User: The target is an Asp23/Gls24 family envelope stress response protein from Actinomycetes, possibly a single domain: MTLLQDNRTPEPAVIDGIDVDAVAAAVAGSAGVTALDGGPFGAVATYLPGRKVTGVVIGNGRVKVQVRSRWGVPAADLAASITAALAPLTGHRPVDVVIADIDDPPLSPSFRVPDGPPWPEPGLPPV

The starting design is a 65-residue minibinder: QYEKMLMKMMLEKMLDMIRDSYKKFIKNNEVVVPSGGPDYSEPVKKFDMFQEMYYMLSKMLEALN

Predicted structure:
Amino acid sequence: MTLLQDNRTPEPAVIDGIDVDAVAAAVAGSAGVTALDGGPFGAVATYLPGRKVTGVVIGNGRVKVQVRSRWGVPAADLAASITAALAPLTGHRPVDVVIADIDDPPLSPSFRVPDGPPWPEPGLPPV
Amino acid sequence: QYEKMLMKMMLEKMLDMIRDSYKKFIKNNEVVVPSGGPDYSEPVKKFDMFQEMYYMLSKMLEALN
């Protein structure tokens, strides 16, 4: 009888062996991601008892995440960052990245040119 | 001097139009980067193209100062 010792603080939201809360946290911390995105009605999510995890959908041996992107990040770089962050959490299952929104570009002075954008990393100064 | 000012105004307007078209494009299209492939769909190519165009025009505007 081992039932008396089995309690946790947070209950992990596990779908198909994947901790959905951990996935959402890893996506949100990935370079180039500014938010998880649930779509116009918040329908893109993993639904759990009494709550949902926005922007994460798990099924058919795949993981789909839907995000808002920072301006200036190529789609492939965004997806690579997310996929790398999720690999240990998802057992290297295929990850599809949906880019559903994007931040405005950084403010550009109308009469001053900034010293290059912070992304991509400023290259060599050409002549 | 007058031509340089007009070109800057024109580039600024073009940047605004590109940003607005880009945000509308993302909202109206499903931009999906699928796992494991470099073979991107047209929405993914357009996603990158809009940012590249914005960046290029921003550099042109920068060069006019």
């Amino acid at each position: 009888m081992t039932l008396l010792q089995d309690n946790r603080t947070p209950e992990p939201a596990v779908i198909d062996g994947i901790d959905v809360d951990a996935v959402a946290a890893a996506v949100a911390g990935s370079a180039g991601v500014t938010a998880l995105d649930g779509g116009p009605f918040g329908a893109v999510a993993t639904y759990l008892p009494g709550r949902k995890v926005t922007g994460v959908v798990i099924g058919n041996g795949r993981v789909k995440v839907q995000v808002r992107s920072r301006w200036g990040v190529p789609a492939a770089d965004l997806a690579a960052s997310i996929t790398a962050a999720l690999a240990p959490l998802t057992g290297h299952r295929p990850v599809d990245v949906v880019i559903a929104d994007i931040d405005d570009p950084p403010l550009s002075p109308s009469f001053r040119v900034p010293d290059g954008p912070p992304w991509p990393e400023p290259g060599l100064p050409p002549v | 001097q007058y031509e340089k000012m007009l070109m800057k105004m024109m580039l600024e307007k073009m940047l605004d139009m590109i940003r607005d078209s880009y945000k509308k494009f993302i909202k109206n299209n499903e931009v999906v980067v699928p796992s494991g492939g470099p073979d991107y769909s047209e929405p993914v190519k357009k996603f990158d193209m809009f940012q590249e165009m914005y960046y290029m025009l921003s550099k042109m505007l920068e060069a006019l100062n």

Where do they meet?

Reply: A short binder strand pairs with the target strand around V97 and I99, while two binder helices cover target W71, A75, I102 and P105. All structures and binding outcomes here are computed, not measured. Each variant is compared with the parent sequence, the best design so far.

User: Binder Y40 rests on target A76, and binder E42 has no steady partner. Does Y40L+E42P compromise recognition?

Reply: No, predicted recognition is about the same, so the parent sequence stays. The binder shifts, and neither new residue holds a contact, suggesting that the one with A76 is dispensable.

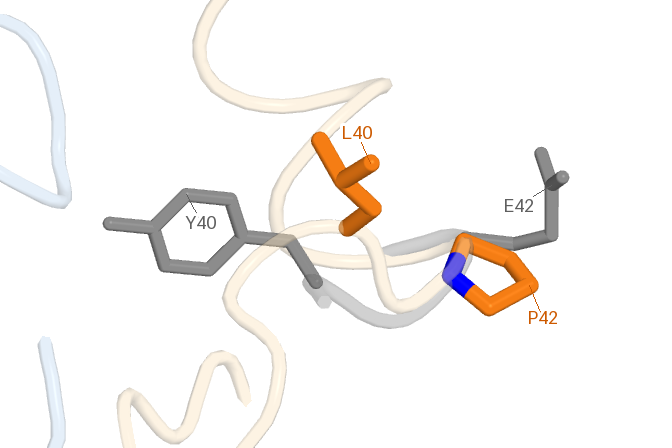
Y40L+E42P, with the old binder overlaid on the new pose, shows old side chains in gray and new in orange; target residues, otherwise blue, are too distant to appear. Only one of the repeated predictions is pictured each time, with dashes for its possible hydrogen bonds; the text goes by what most predictions agree on, which may be fewer bonds.

User: Binder F47 sits against target A75, I99 and I102. Is binding better after F47R, or not?

Reply: Not. It's predicted to be worse. Arginine hydrogen-bonds to target S69 and the V73 backbone, but both it and binder I26 lose touch with I102. Those bonds probably cannot repay placing a charge in a hydrophobic patch.

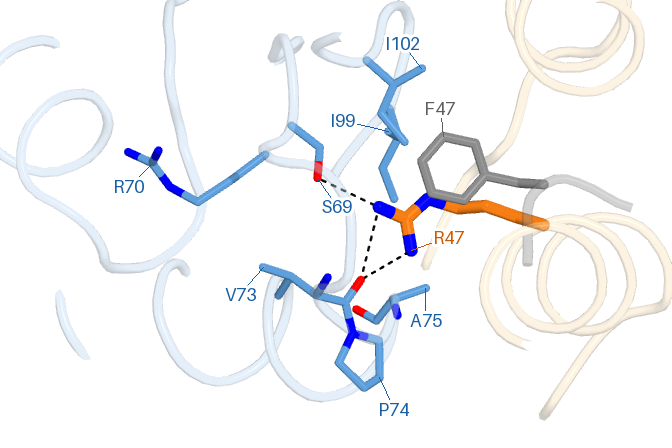
F47R is shown with target S69, V73, A75, I99 and I102.

User: Binder R19 leans on target P105, and F47 covers that same patch. True or false: R19F+F47Y changes binding very little.

Reply: False; predicted binding improves, and this becomes the parent sequence. Binder F19 reaches target W71 and D104 as well as P105, while Y47 keeps the old ring's partners. Broader packing may outweigh the lost salt bridge between binder K23 and target D104, though this variant cannot separate the two substitutions.

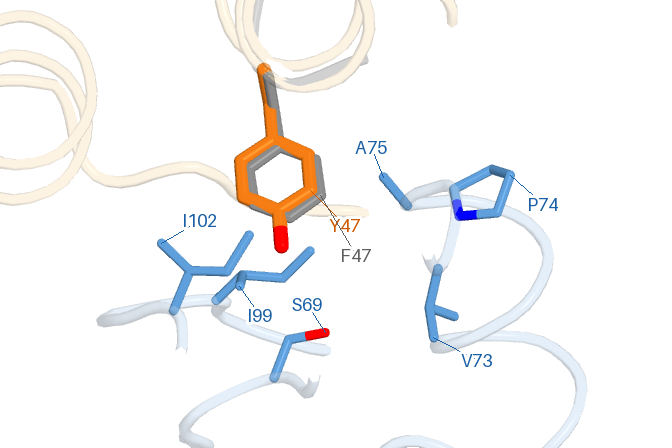
F47Y is shown with target A75, I99 and I102.

User: Binder Y54 lies against target W71 and P105, and binder E62 grazes target L107. I'm worried Y54F+E62V might wreck binding. Should I be?

Reply: Yes, binding is predicted to worsen. F54 keeps both partners, V62 has none, and binder E12 leaves target F111. The missing hydroxyl could matter, as could valine's poor fit to a helix, but the contacts don't settle it.

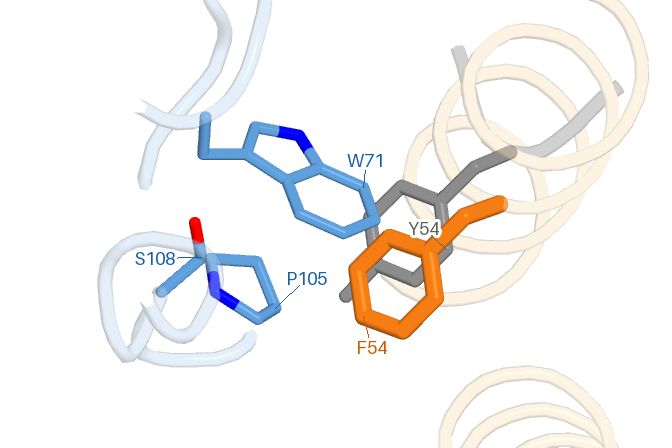
Y54F appears beside target W71, P105 and S108.

User: Binder V31 pairs backbones with target I99, and binder S35 with target V95, also touching P94 and D96. Would V31A+S35M be a stronger or a weaker candidate?

Reply: Far weaker, by prediction. No reliable binding arrangement emerges, so the new contacts are unknown. Less packing at one end of the strand and more bulk at the other may disrupt the pairing.

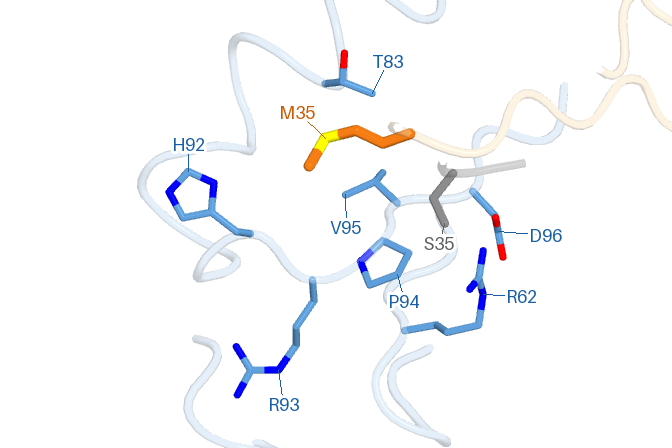
S35M is shown with target P94, V95 and D96.

User: Binder I26 contacts target A100 and I102. Does I26S do anything to binding at all?

Reply: Yes, it greatly weakens predicted binding. The binder shifts, and serine only skims target I99, A100 and D101. A small polar group probably cannot replace isoleucine's hydrophobic bulk.

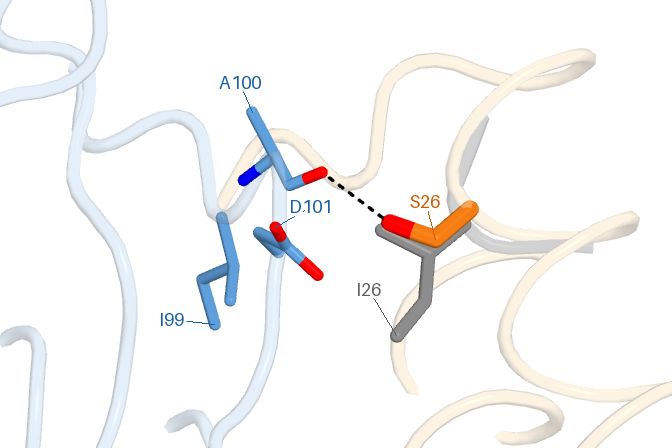
I26S appears with target I99, A100 and D101, the old binder overlaid on the new pose.

User: Back to binder Y54, on target W71 and P105. Does Y54V compromise recognition?

Reply: Yes, recognition is predicted to suffer. Valine keeps W71 but loses P105, and binder E12 again leaves target F111. Valine seems too short to span both rings.

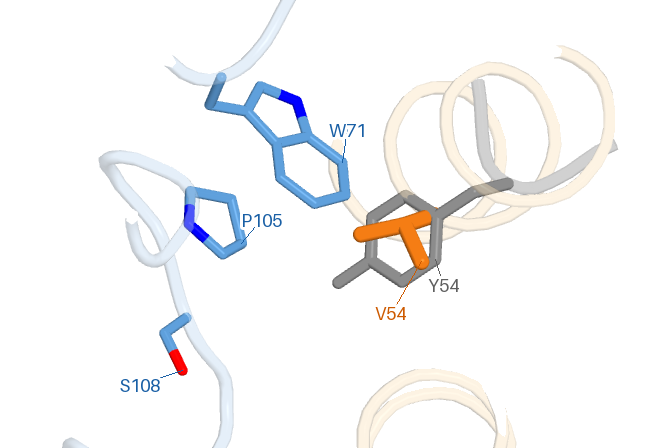
Y54V appears beside target W71, P105 and S108.

User: Binder Y47 covers target A75, I99 and I102. Is binding better after Y47L, or not?

Reply: Not. It's computed to be much worse. Leucine retains only I99, and binder V31 and Q51 lose packing against target I99 and I102, respectively. Hydrophobicity alone seems insufficient; a broad ring may both fill this space and support its neighbors.

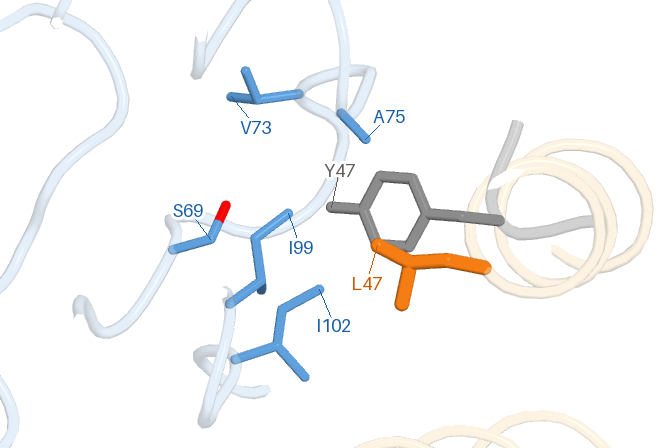
Y47L is shown with target A75, I99 and I102.

User: Beside Y47 and its patch, binder Q51 touches target W71 and I102 and hydrogen-bonds to the G72 and V73 backbone. True or false: Y47R+Q51F changes binding very little.

Reply: False; modelled binding deteriorates sharply, with no dependable placement of the binder. Arginine is already unfavorable at 47, and phenylalanine cannot make glutamine's side-chain hydrogen bonds, so both may contribute.

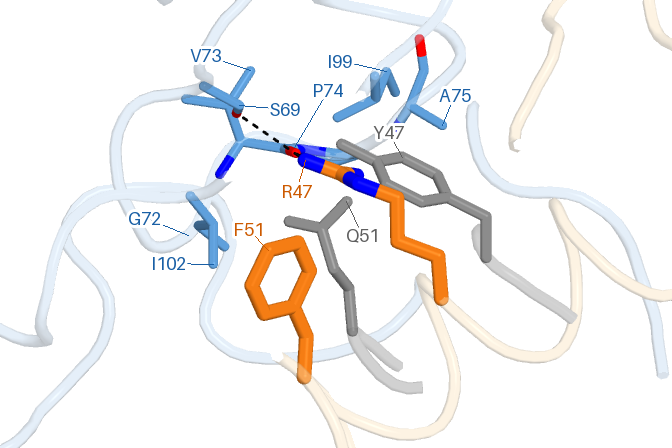
Y47R+Q51F is shown with target G72, V73, A75, I99 and I102.

User: Binder Y22 nestles against target W71 and I102. I'm worried Y22L might wreck binding. Should I be?

Reply: No, it is expected to enhance it, and Y22L joins the parent sequence. Leucine keeps both partners. Binder I26 gains contact with target D101, and binder E52 with target W119, although binder K27 loses its salt bridge to D101 and E12 leaves target F111. The smaller side chain may let the helices settle more comfortably.

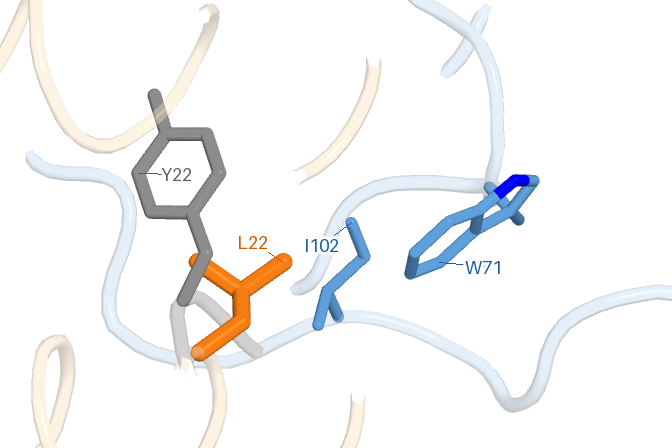
Y22L appears with target W71 and I102.

User: Binder D20 has no lasting target contact. Would D20K be a stronger or a weaker candidate?

Reply: Neither; it is predicted to be equivalent. Lysine also finds no partner, which probably explains why reversing the charge matters so little.

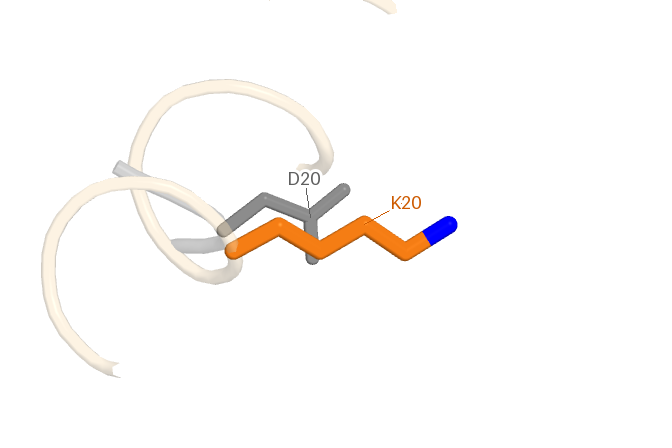
D20K is shown with no target residue near enough to draw.

User: Binder V32 lies against target V98. Does V32L do anything to binding at all?

Reply: Not really, it's neutral in the prediction. Leucine keeps V98, and binder E30 gains a salt bridge to target K64 without evident benefit. There seems to be room for a longer side chain.

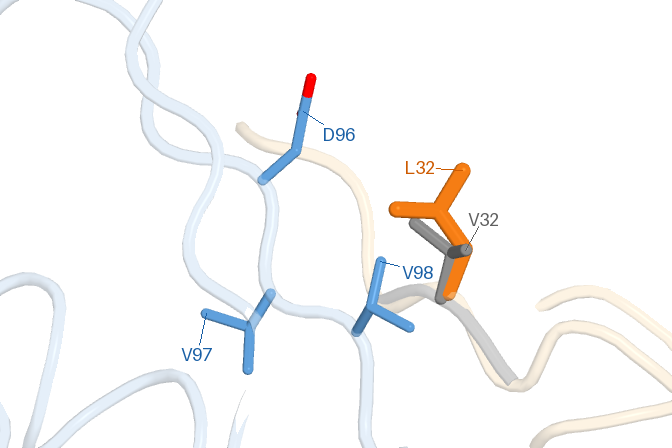
V32L appears with target D96, V97 and V98.

User: At that same contact with target V98, does V32K compromise recognition?

Reply: No, modelled recognition is unaffected. Lysine keeps V98 and adds a salt bridge to target D96, perhaps offset by the cost of shedding water. The parent sequence keeps valine.

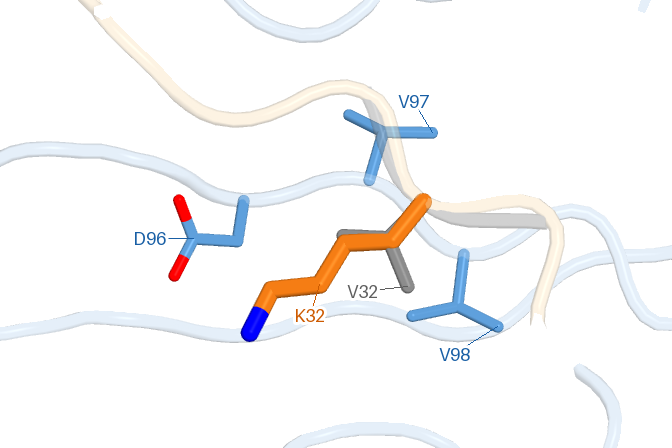
V32K appears with target D96, V97 and V98.

User: Binder Y55 brushes target W119, while binder E62 now has no steady partner. Is binding better after Y55E+E62D, or not?

Reply: Not better; essentially unchanged in the prediction. The binder shifts, E55 hydrogen-bonds to target W71, and D62 grazes target P109. Binder E52 loses W119, so gains and losses may cancel.

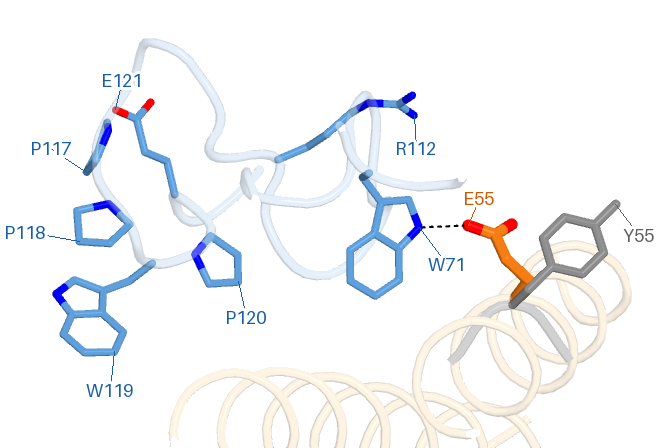
Y55E is shown with target W71, R112 and W119.

User: Binder V31 meets target I99 through both packing and backbone pairing. True or false: V31F changes binding very little.

Reply: False; predicted binding deteriorates. Phenylalanine keeps I99 and adds target A75, but binder S35 loses target P94 and its hydrogen bond to D96. Extra bulk may disturb the far end of the strand.

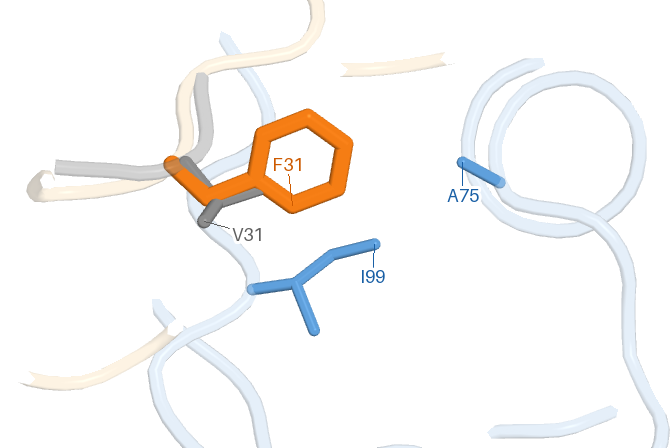
V31F appears with target A75 and I99.

User: I'm worried Y55E alone, replacing that light touch on target W119, might wreck binding. Should I be?

Reply: No, it is predicted to leave binding alone. The binder again shifts, gaining the bond to target W71 while E52 loses W119. This suggests E62D contributes little to the earlier pair.

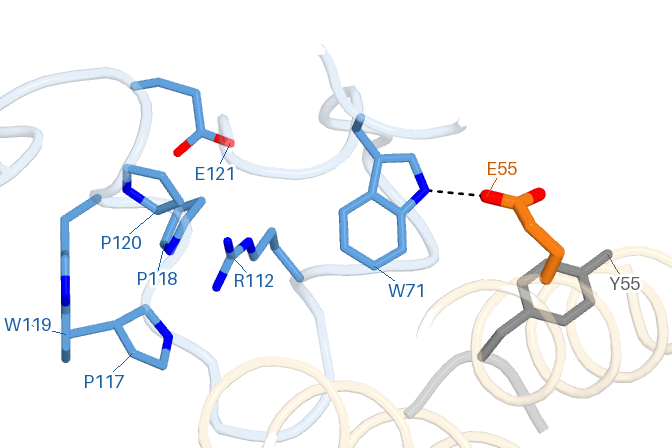
Y55E appears with target W71, R112 and W119.

User: Would Y55L, at the same glancing contact with target W119, be a stronger or a weaker candidate?

Reply: Neither; the prediction is about level. Leucine makes no stable contact, so the tyrosine appears to contribute little, though it stays in the parent sequence.

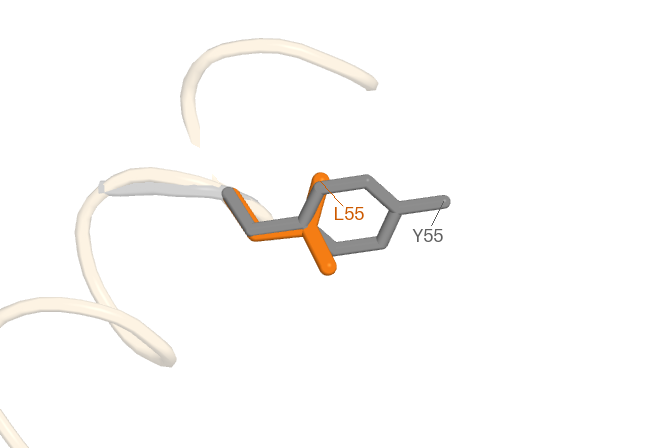
Y55L is shown with the old binder overlaid on the new pose and no target residue within drawing range.

User: Binder Y54 spans target W71 and P105, and binder M56 just reaches target P122. Does Y54G+M56W do anything to binding at all?

Reply: Yes, it severely weakens predicted binding. The binder shifts and W56 settles against P122, but G54 scarcely reaches W71, and binder Q51 loses target I102. Losing the ring is a plausible cause, given Y54V, and glycine may loosen the helix, but M56W could share the blame.

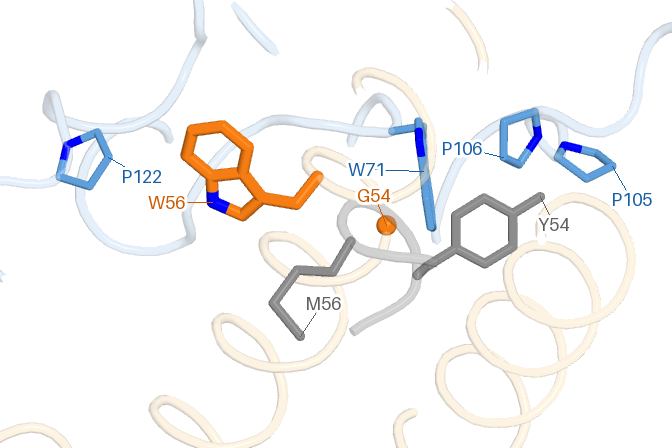
Y54G+M56W appears with target W71, P105, P106 and P122.

User: With binder Y47 on target A75, I99 and I102, and binder Y55 skimming target W119, does Y47F+Y55E compromise recognition?

Reply: No, predicted recognition holds, and the parent sequence stays. F47 keeps all three partners, and E55 bonds to target W71 as the binder shifts. Since Y55E alone is neutral, the hydroxyl at 47 seems optional. That points to R19F for the earlier gain, although it is never tested alone.

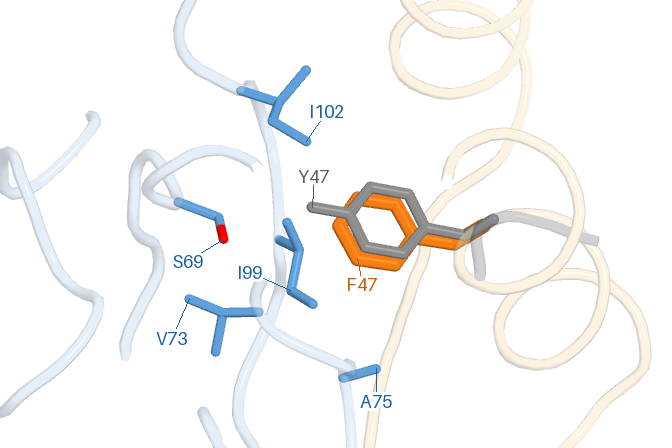
Y47F is shown with target A75, I99 and I102.

User: Which design comes out best overall?

Reply: R19F+Y22L+F47Y, which is predicted to bind far better than the start and has a confidently modelled interface: QYEKMLMKMMLEKMLDMIFDSLKKFIKNNEVVVPSGGPDYSEPVKKYDMFQEMYYMLSKMLEALN

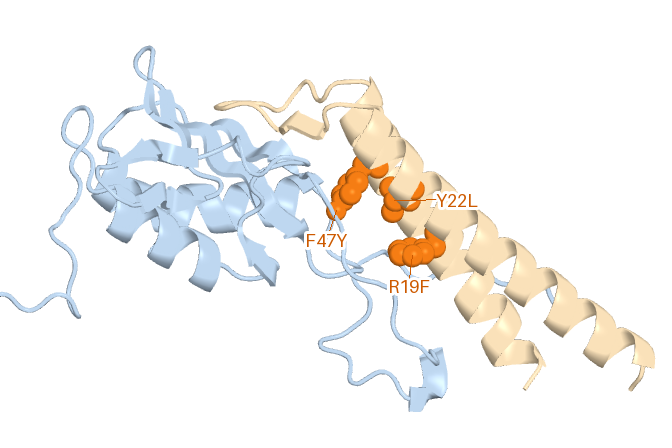
The final complex shows the target in pale blue and the binder in pale orange, with side chains that differ from the start as orange spheres.

User: What does this target want from a binder?

Reply: The predictions favor hydrophobic cover over target W71, A75, I99, I102 and P105. On the binder, that means phenylalanine or tyrosine at 47, isoleucine's bulk at 26, tyrosine at 54, leucine over tyrosine at 22, and probably phenylalanine at 19. They also favor keeping the backbone pairing through binder V31, V33 and S35, and Q51's hydrogen bonds, although V33 is never varied and 35 and 51 change only alongside other positions.

Binder positions 20, 32 and 55 tolerate the substitutions tried, and extra polar contacts at 32 or 55 bring no predicted gain. The predictions argue against arginine or leucine at 47, small side chains at 26 or 54, and a bulky ring at 31.